The nanobody covers a largely helical face of a bacterial Mov34/MPN/PAD-1 family protein, where exposed nonpolar side chains lie between a loop and a pair of positive charges. The structures and every change in binding described here come from computation, with nothing measured at the bench.

Target sequence: MISIPKKIIEKIAEHAKRDYPIEACGYLTGKDGVVSDIIKMTNTDKSNEHFSFDPNEQFQAVKYARSRGESLIAVYHSHPETPARMSKEDIRLANDVNMKYIIYSVKDDDIKCFSIDKDKNVSEVKIAPV

Starting nanobody, numbered sequentially rather than by an antibody scheme: QVQLQESGGGLVQAGGSLRLSCAASAASISDYDMGWYRQAPGKERAAAAAAPVGGFIIAADSVKGRFTISRDNAKNTVYLQMNSLKPEDTAVYYCAADDTDINGNKYWGQGTQVTVSS

Predicted starting complex, target first:
Amino acid sequence: MISIPKKIIEKIAEHAKRDYPIEACGYLTGKDGVVSDIIKMTNTDKSNEHFSFDPNEQFQAVKYARSRGESLIAVYHSHPETPARMSKEDIRLANDVNMKYIIYSVKDDDIKCFSIDKDKNVSEVKIAPV
Amino acid sequence: QVQLQESGGGLVQAGGSLRLSCAASAASISDYDMGWYRQAPGKERAAAAAAPVGGFIIAADSVKGRFTISRDNAKNTVYLQMNSLKPEDTAVYYCAADDTDINGNKYWGQGTQVTVSS
């Protein structure tokens, strides 16, 4: 389970709609499965089908979370035209078993959260809006 | 002050693999955000992969899925496993240790040359 403030869920959706049809992406910072803030990131691919981060922006996101006594506990991205589920490419690139993967579908106005184990098995994680 | 020494570079054919090592002394790598940077001929030095404190992993899109950074705290060493090498990976590779503060100091090794032939 991951606890996400309703305002942050709204910010994910707003970011995705603003950048449509480009995939929006970013991080959520928090502690012990409780999200406290959103870090909107630049999709350097500028693509409607995949995203990439600038390593310097990633480093700054890590340092920002650390300055709050927190860590990056989730990564989010949007699917402009497909459902909120992990694609084969999303699964292939998901290498951090401690990270939660959040997908917002602009098409379906739907948000889901996933975890992945070391064998690449995907499980849905409940989002608890707070 | 942490000191860093890279090794493991060399000449390799495209499609091949290399493993770079970065041995640290005078301080523990567990206290630093560790990274591998590269500078190709005529280019600026750019991040390839990084492992901040806390287990988070950063990789540039150009190396994602091919390069893996890892830490061995017992040996005080950071590694870069480079698979499926391409000629565009030819560069001097530098190990870096970054203080965990947002404005902390960065310390560099001397670099090791990686040359990927077609």

The target's helix presents Pro55, Gln58, Phe59 and Val62, followed by Lys63 and Arg66. At the start, the binder's CDR2 lies across the first four, and its Phe56 reaches the target's Tyr27, Val62, Leu72 and Met99. The binder's Asp33 and Asp98 form salt bridges with Arg66 and Lys63, respectively. Each variant is compared with the parent sequence, meaning the best design up to that point.

Ile58Val, in CDR2, gives a better predicted binder. Isoleucine lies against the target's Pro55, Gln58 and Phe59, while valine keeps the first two and trades Phe59 for Phe53. The nanobody shifts, bringing its Ala50 onto the target's Pro55 and its Pro52 onto Gln58 and Phe59, while its Phe56 leaves Tyr27, Val62 and Leu72. Removing one carbon probably lets this part of CDR2 settle closer to the helix. The swap enters the parent sequence.

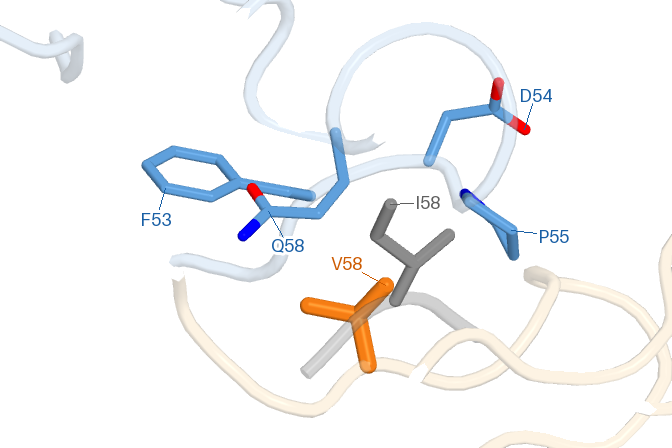
Ile58Val beside the target's Phe53, Pro55 and Gln58, with the old binder laid onto the new pose, the old side chain gray, the new one orange and target residues blue. Here and below, any dashes link polar atoms that lie close in one sampled model; the description keeps to bonds found in a majority of the models.

Thr100Val, in CDR3, also makes a better predicted binder and is carried forward. Both side chains rest on the target's Arg66, so the contacts alone do not explain the gain. Valine has a methyl where threonine has a hydroxyl, which may better suit the hydrocarbon stem of the arginine.

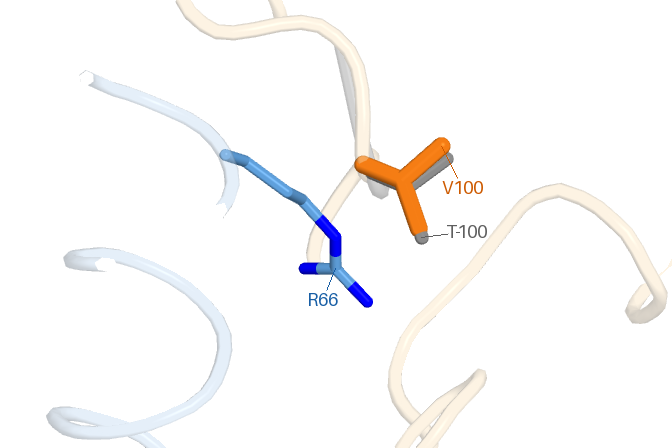
Thr100Val next to the target's Arg66.

With Val58Ala + Ala59Val, both in CDR2, predicted binding improves. The binder's Ala58 keeps the target's Phe53 and Pro55 but gives up Gln58, and its residue 59 only grazes Phe53 and Pro55 before and after. The binder's Ala60 comes off Pro55. Further trimming at position 58 may ease the fit, but neither swap can be credited alone. Both join the parent sequence.

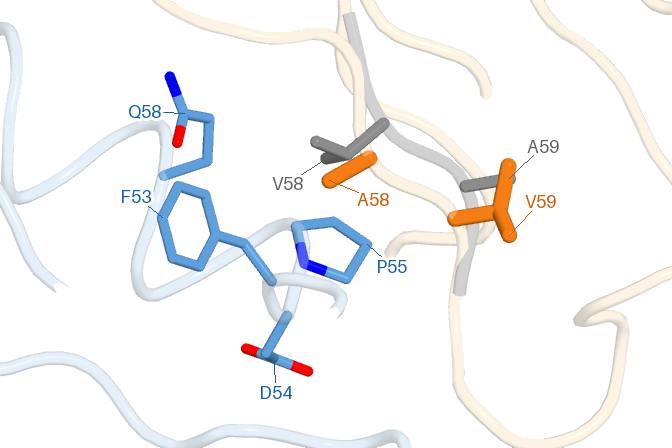
Val58Ala + Ala59Val near the target's Phe53, Asp54, Pro55 and Gln58.

Pro52Gly, in CDR2, yields a far poorer predicted binder. The proline sits on the target's Gln58 and Val62, whereas glycine merely brushes Phe59. As the nanobody moves, its Phe56 loses a backbone hydrogen bond to the target's Tyr27 and its contact with Phe51, landing on Phe59 and Val62. A new hydrogen bond from the binder's Tyr37 to the target's Asn56 does not compensate. Proline likely supplies both a compact packing surface and a stiff loop, so it stays.

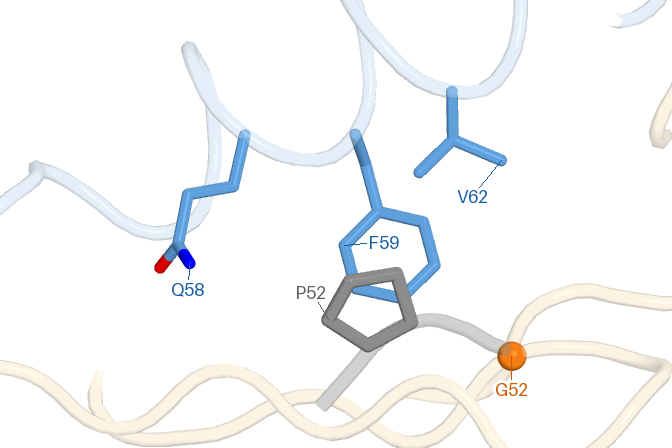
Pro52Gly with the target's Gln58, Phe59 and Val62.

Ala58Leu is a much poorer predicted binder and is dropped. The binder's alanine fits against the target's Phe53 and Pro55, but with leucine the complex cannot be placed reliably, leaving no new contacts to interpret. Crowding is a plausible cause.

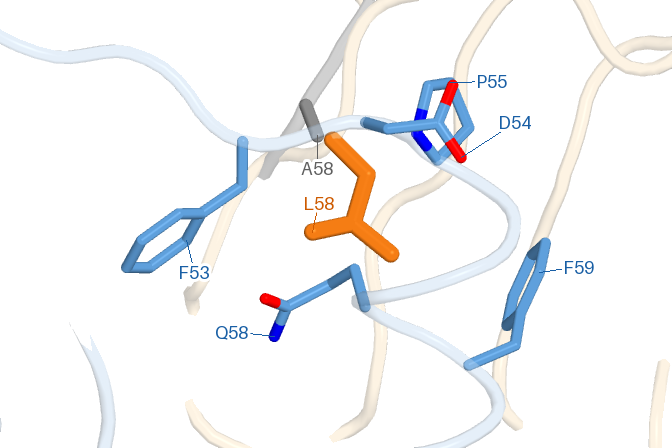
Ala58Leu laid onto the earlier design's pose, beside the target's Phe53, Pro55, Gln58 and Phe59.

Ala58Ile also falls far below the parent sequence in predicted binding. Isoleucine leaves the target's Phe53 and recovers its original partners, Pro55, Gln58 and Phe59, and the binder's Phe56 returns to Tyr27, Val62 and Leu72. The binder loses its Ala50 contact with Pro55, its Pro52 contact with Gln58 and its Val53 backbone hydrogen bond to Arg66. This largely reverses the first variant's shift, suggesting that bulk here dictates how CDR2 sits.

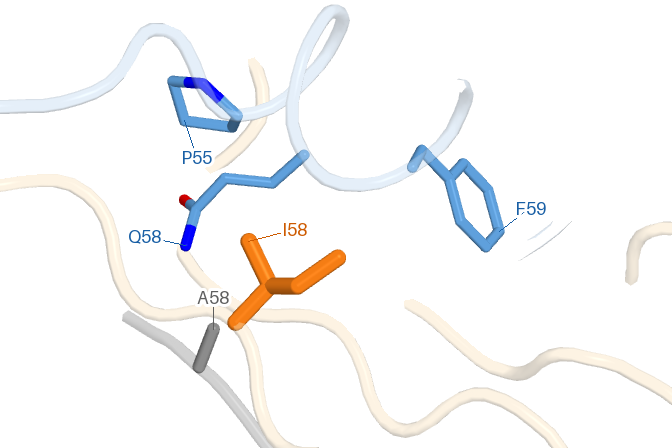
Ala58Ile with the target's Pro55, Gln58 and Phe59, the old binder laid onto the new pose.

Asp33Thr, in CDR1, produces a far poorer predicted binder. Threonine still touches the target's Phe59, but it is neutral and the salt bridge to Arg66 disappears. The binder's Val53 also loses its hydrogen bond to Arg66, and its Pro52 leaves Val62. Extra packing on Phe59 and Val62 from elsewhere in the nanobody fails to offset this, so the charge pair appears to matter more.

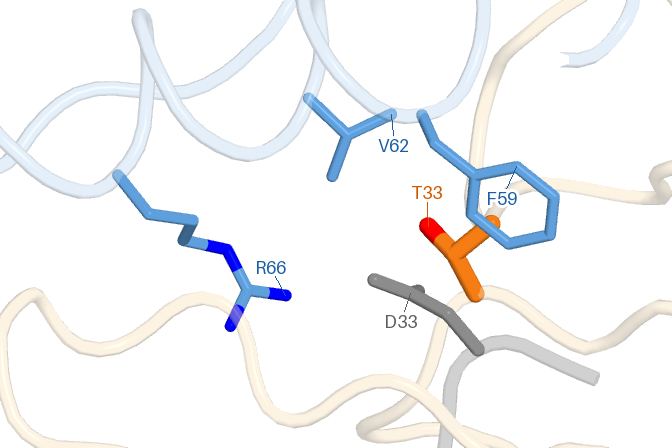
Asp33Thr with the target's Phe59, Val62 and Arg66.

Pro52His leaves a much poorer predicted binder, with no dependable docking position. The binder's proline lies against the target's Gln58 and Val62, where a larger, polar ring may not fit. As with glycine, the backbone also loses proline's restraint.

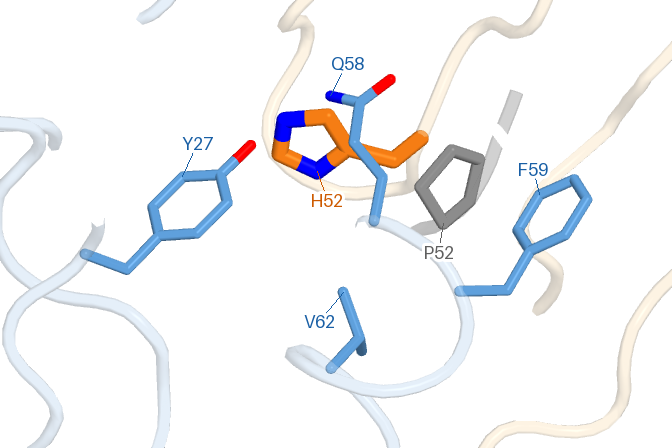
Pro52His among the target's Tyr27, Gln58, Phe59 and Val62.

Gly35Gln, at the end of CDR1, is far poorer in predicted binding. The binder's glycine is scarcely in contact with the target's Phe59, while glutamine presses against it. That added contact may intrude on space the aromatic ring needs.

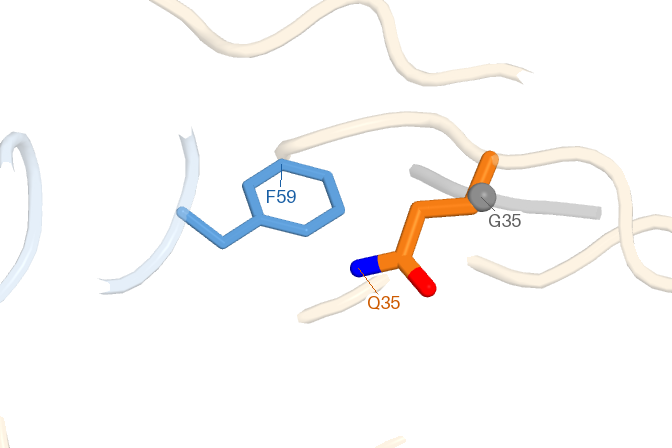
Gly35Gln beside the target's Phe59.

Asp33Tyr makes a far poorer predicted binder. Tyrosine covers the target's Phe59 and Val62 but forfeits the Arg66 salt bridge. The pose changes and CDR3 gains packing along the helix, while the binder's Ala50, Pro52 and Val53 lose their contacts with Phe59, Val62 and Arg66, respectively. Small and large neutral replacements both cost heavily, pointing to the charge as the important feature.

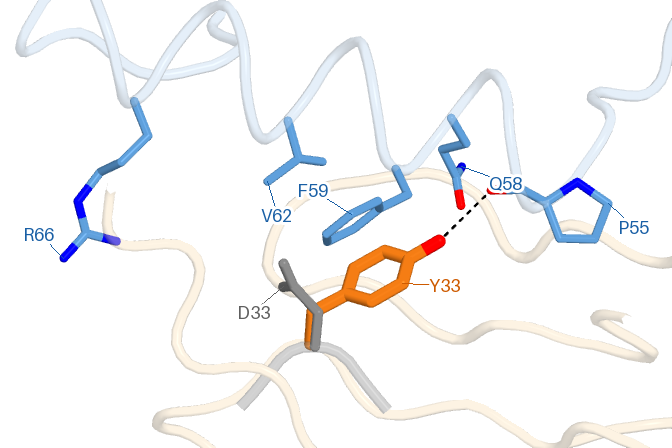
Asp33Tyr with the target's Phe59, Val62 and Arg66.

Gly55Ile + Ala58Ile, both in CDR2, gives a much poorer predicted binder. The binder's Gly55 lies lightly against the target's Tyr27, Gln58, Val62 and Leu72, whereas its Ile55 only skims Asp96. The binder's Ile58 again takes Pro55, Gln58 and Phe59 in a shifted pose, and its Phe56 loses the hydrogen bond to Tyr27. Ala58Ile is already very costly alone, so the contribution of Gly55Ile is unclear.

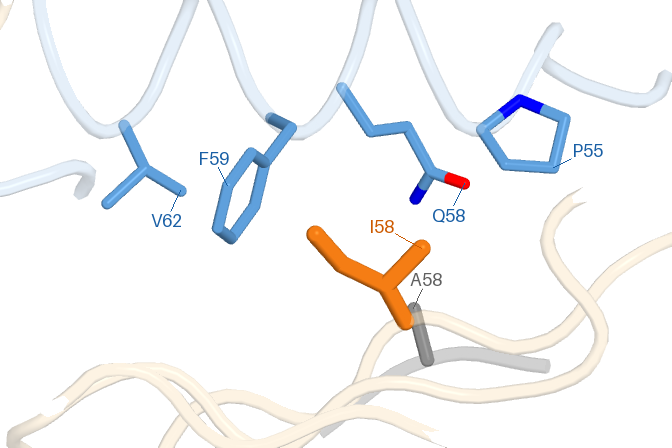
Ala58Ile from this pair, with the target's Pro55, Gln58, Phe59 and Val62 and the old binder laid onto the new pose.

Gly35Ala lowers predicted binding sharply. Like glutamine, alanine turns a glancing contact with the target's Phe59 into direct packing, and the binder's Ile102 picks up the target's Ser67. No lost contact explains the drop. Since even a methyl is costly, the likely requirement is empty space, or a backbone geometry that favors glycine.

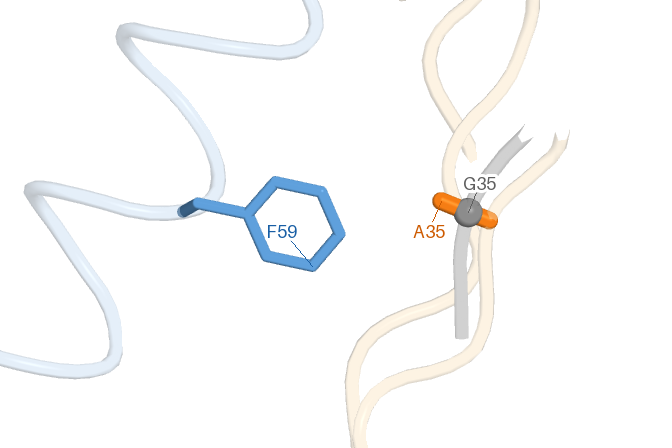
Gly35Ala beside the target's Phe59.

Gly54Ala, in CDR2, is a far poorer predicted binder. Glycine lightly touches the target's Val62, Leu72 and Met99, and alanine just reaches Gln58 and Val62. The binder's Ile102 gains the target's Ser67, but its Val53 loses the hydrogen bond to Arg66. The turn may need backbone angles that glycine adopts most easily.

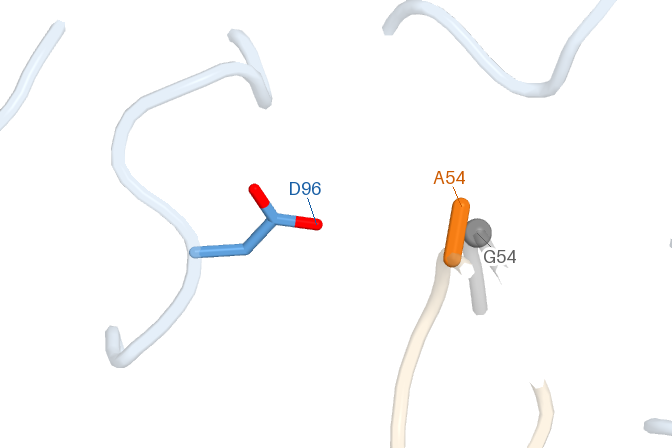
Gly54Ala with the target's Asp96.

Val59Asn makes a poorer predicted binder, though the drop is more moderate. Either binder residue only grazes the target's Phe53 and Pro55, so the contacts offer no explanation. Valine may simply support the CDR2 strand better than asparagine, and it is retained.

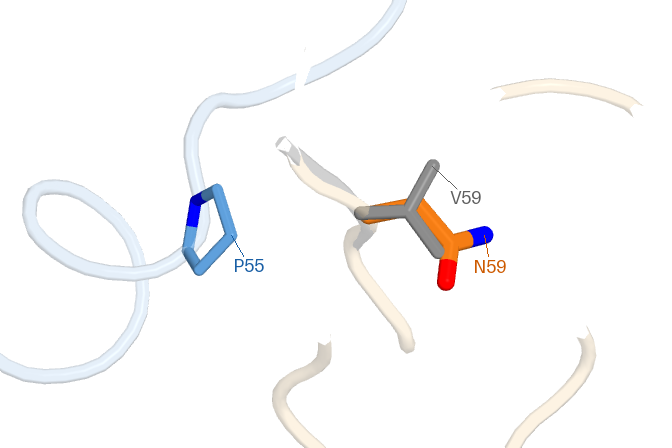
Val59Asn near the target's Pro55.

Ala50Leu + Ala58Leu, both in CDR2, comes out far poorer in predicted binding. The binder's Leu50 keeps the target's Pro55 and Phe59, while its Leu58 moves from Phe53 and Pro55 to Gln58 and Phe59. The shift pulls the binder's Pro52 off Gln58 and Val62, breaks its Val53 hydrogen bond to Arg66 and brings its Asp61 near the target's like-charged Asp45. Added bulk probably displaces CDR2, but Ala58Leu is damaging by itself, so Ala50Leu cannot be judged separately.

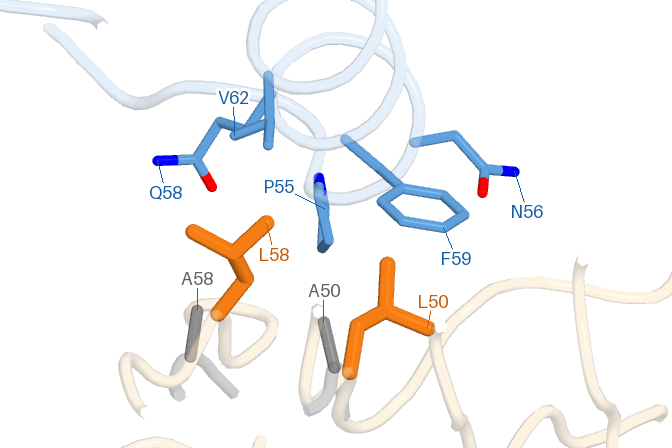
Ala50Leu + Ala58Leu with the target's Pro55, Gln58 and Phe59, the old binder laid onto the new pose.

Val53Gly + Val100Tyr, spanning CDR2 and CDR3, is a much poorer predicted binder. The binder's Val53 hydrogen-bonds through its backbone to the target's Arg66, which glycine hardly reaches, while tyrosine at position 100 still lies on that arginine. A looser loop or a crowded arginine could be responsible, and the pair does not distinguish them.

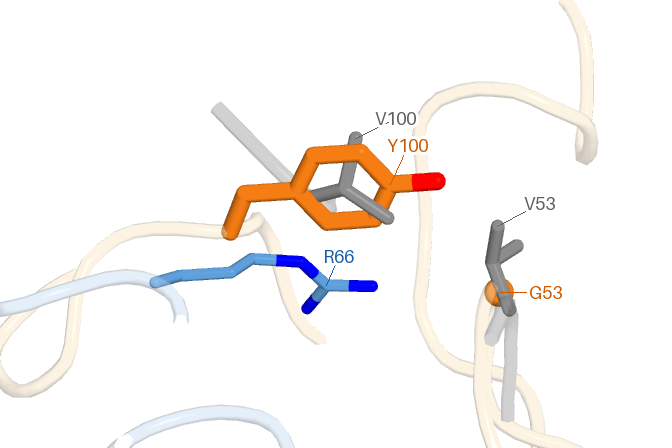
Val53Gly + Val100Tyr around the target's Arg66.

The best design overall carries Ile58Ala + Ala59Val + Thr100Val relative to the start. It is a far better predicted binder, with a confidently modelled interface.

Final sequence: QVQLQESGGGLVQAGGSLRLSCAASAASISDYDMGWYRQAPGKERAAAAAAPVGGFIAVADSVKGRFTISRDNAKNTVYLQMNSLKPEDTAVYYCAADDVDINGNKYWGQGTQVTVSS

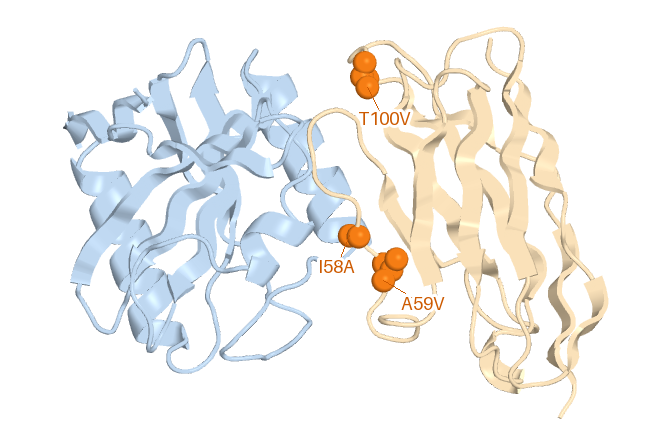
The final complex, with the target pale blue, the binder pale orange and the side chains that differ from the start as orange spheres.

For this target, the predictions favor compact nonpolar side chains against the helix. The binder's Ala50 and Ala58 fit around the target's Phe53, Pro55 and Phe59, and its Pro52 covers Gln58 and Val62. The binder's aromatic Phe56, never itself swapped, packs against the target's Phe51, Phe53, Val75 and Tyr101 and makes backbone hydrogen bonds to Tyr27 and Gln58. Glycine is preferred at binder positions 35 and 54, and valine over asparagine at 59.

The predictions also favor surrounding the target's Arg66 with an acid at binder position 33, a backbone hydrogen bond from 53 and valine at 100. Salt bridges from the binder's Asp98 to Lys63 and from its Lys64 to Asp45 complete the modelled interface, though neither is tested by a swap. The changes to avoid are leucine or isoleucine at binder position 58, replacing Pro52, adding a side chain at 35 or 54, and trading the charge at 33 for more packing.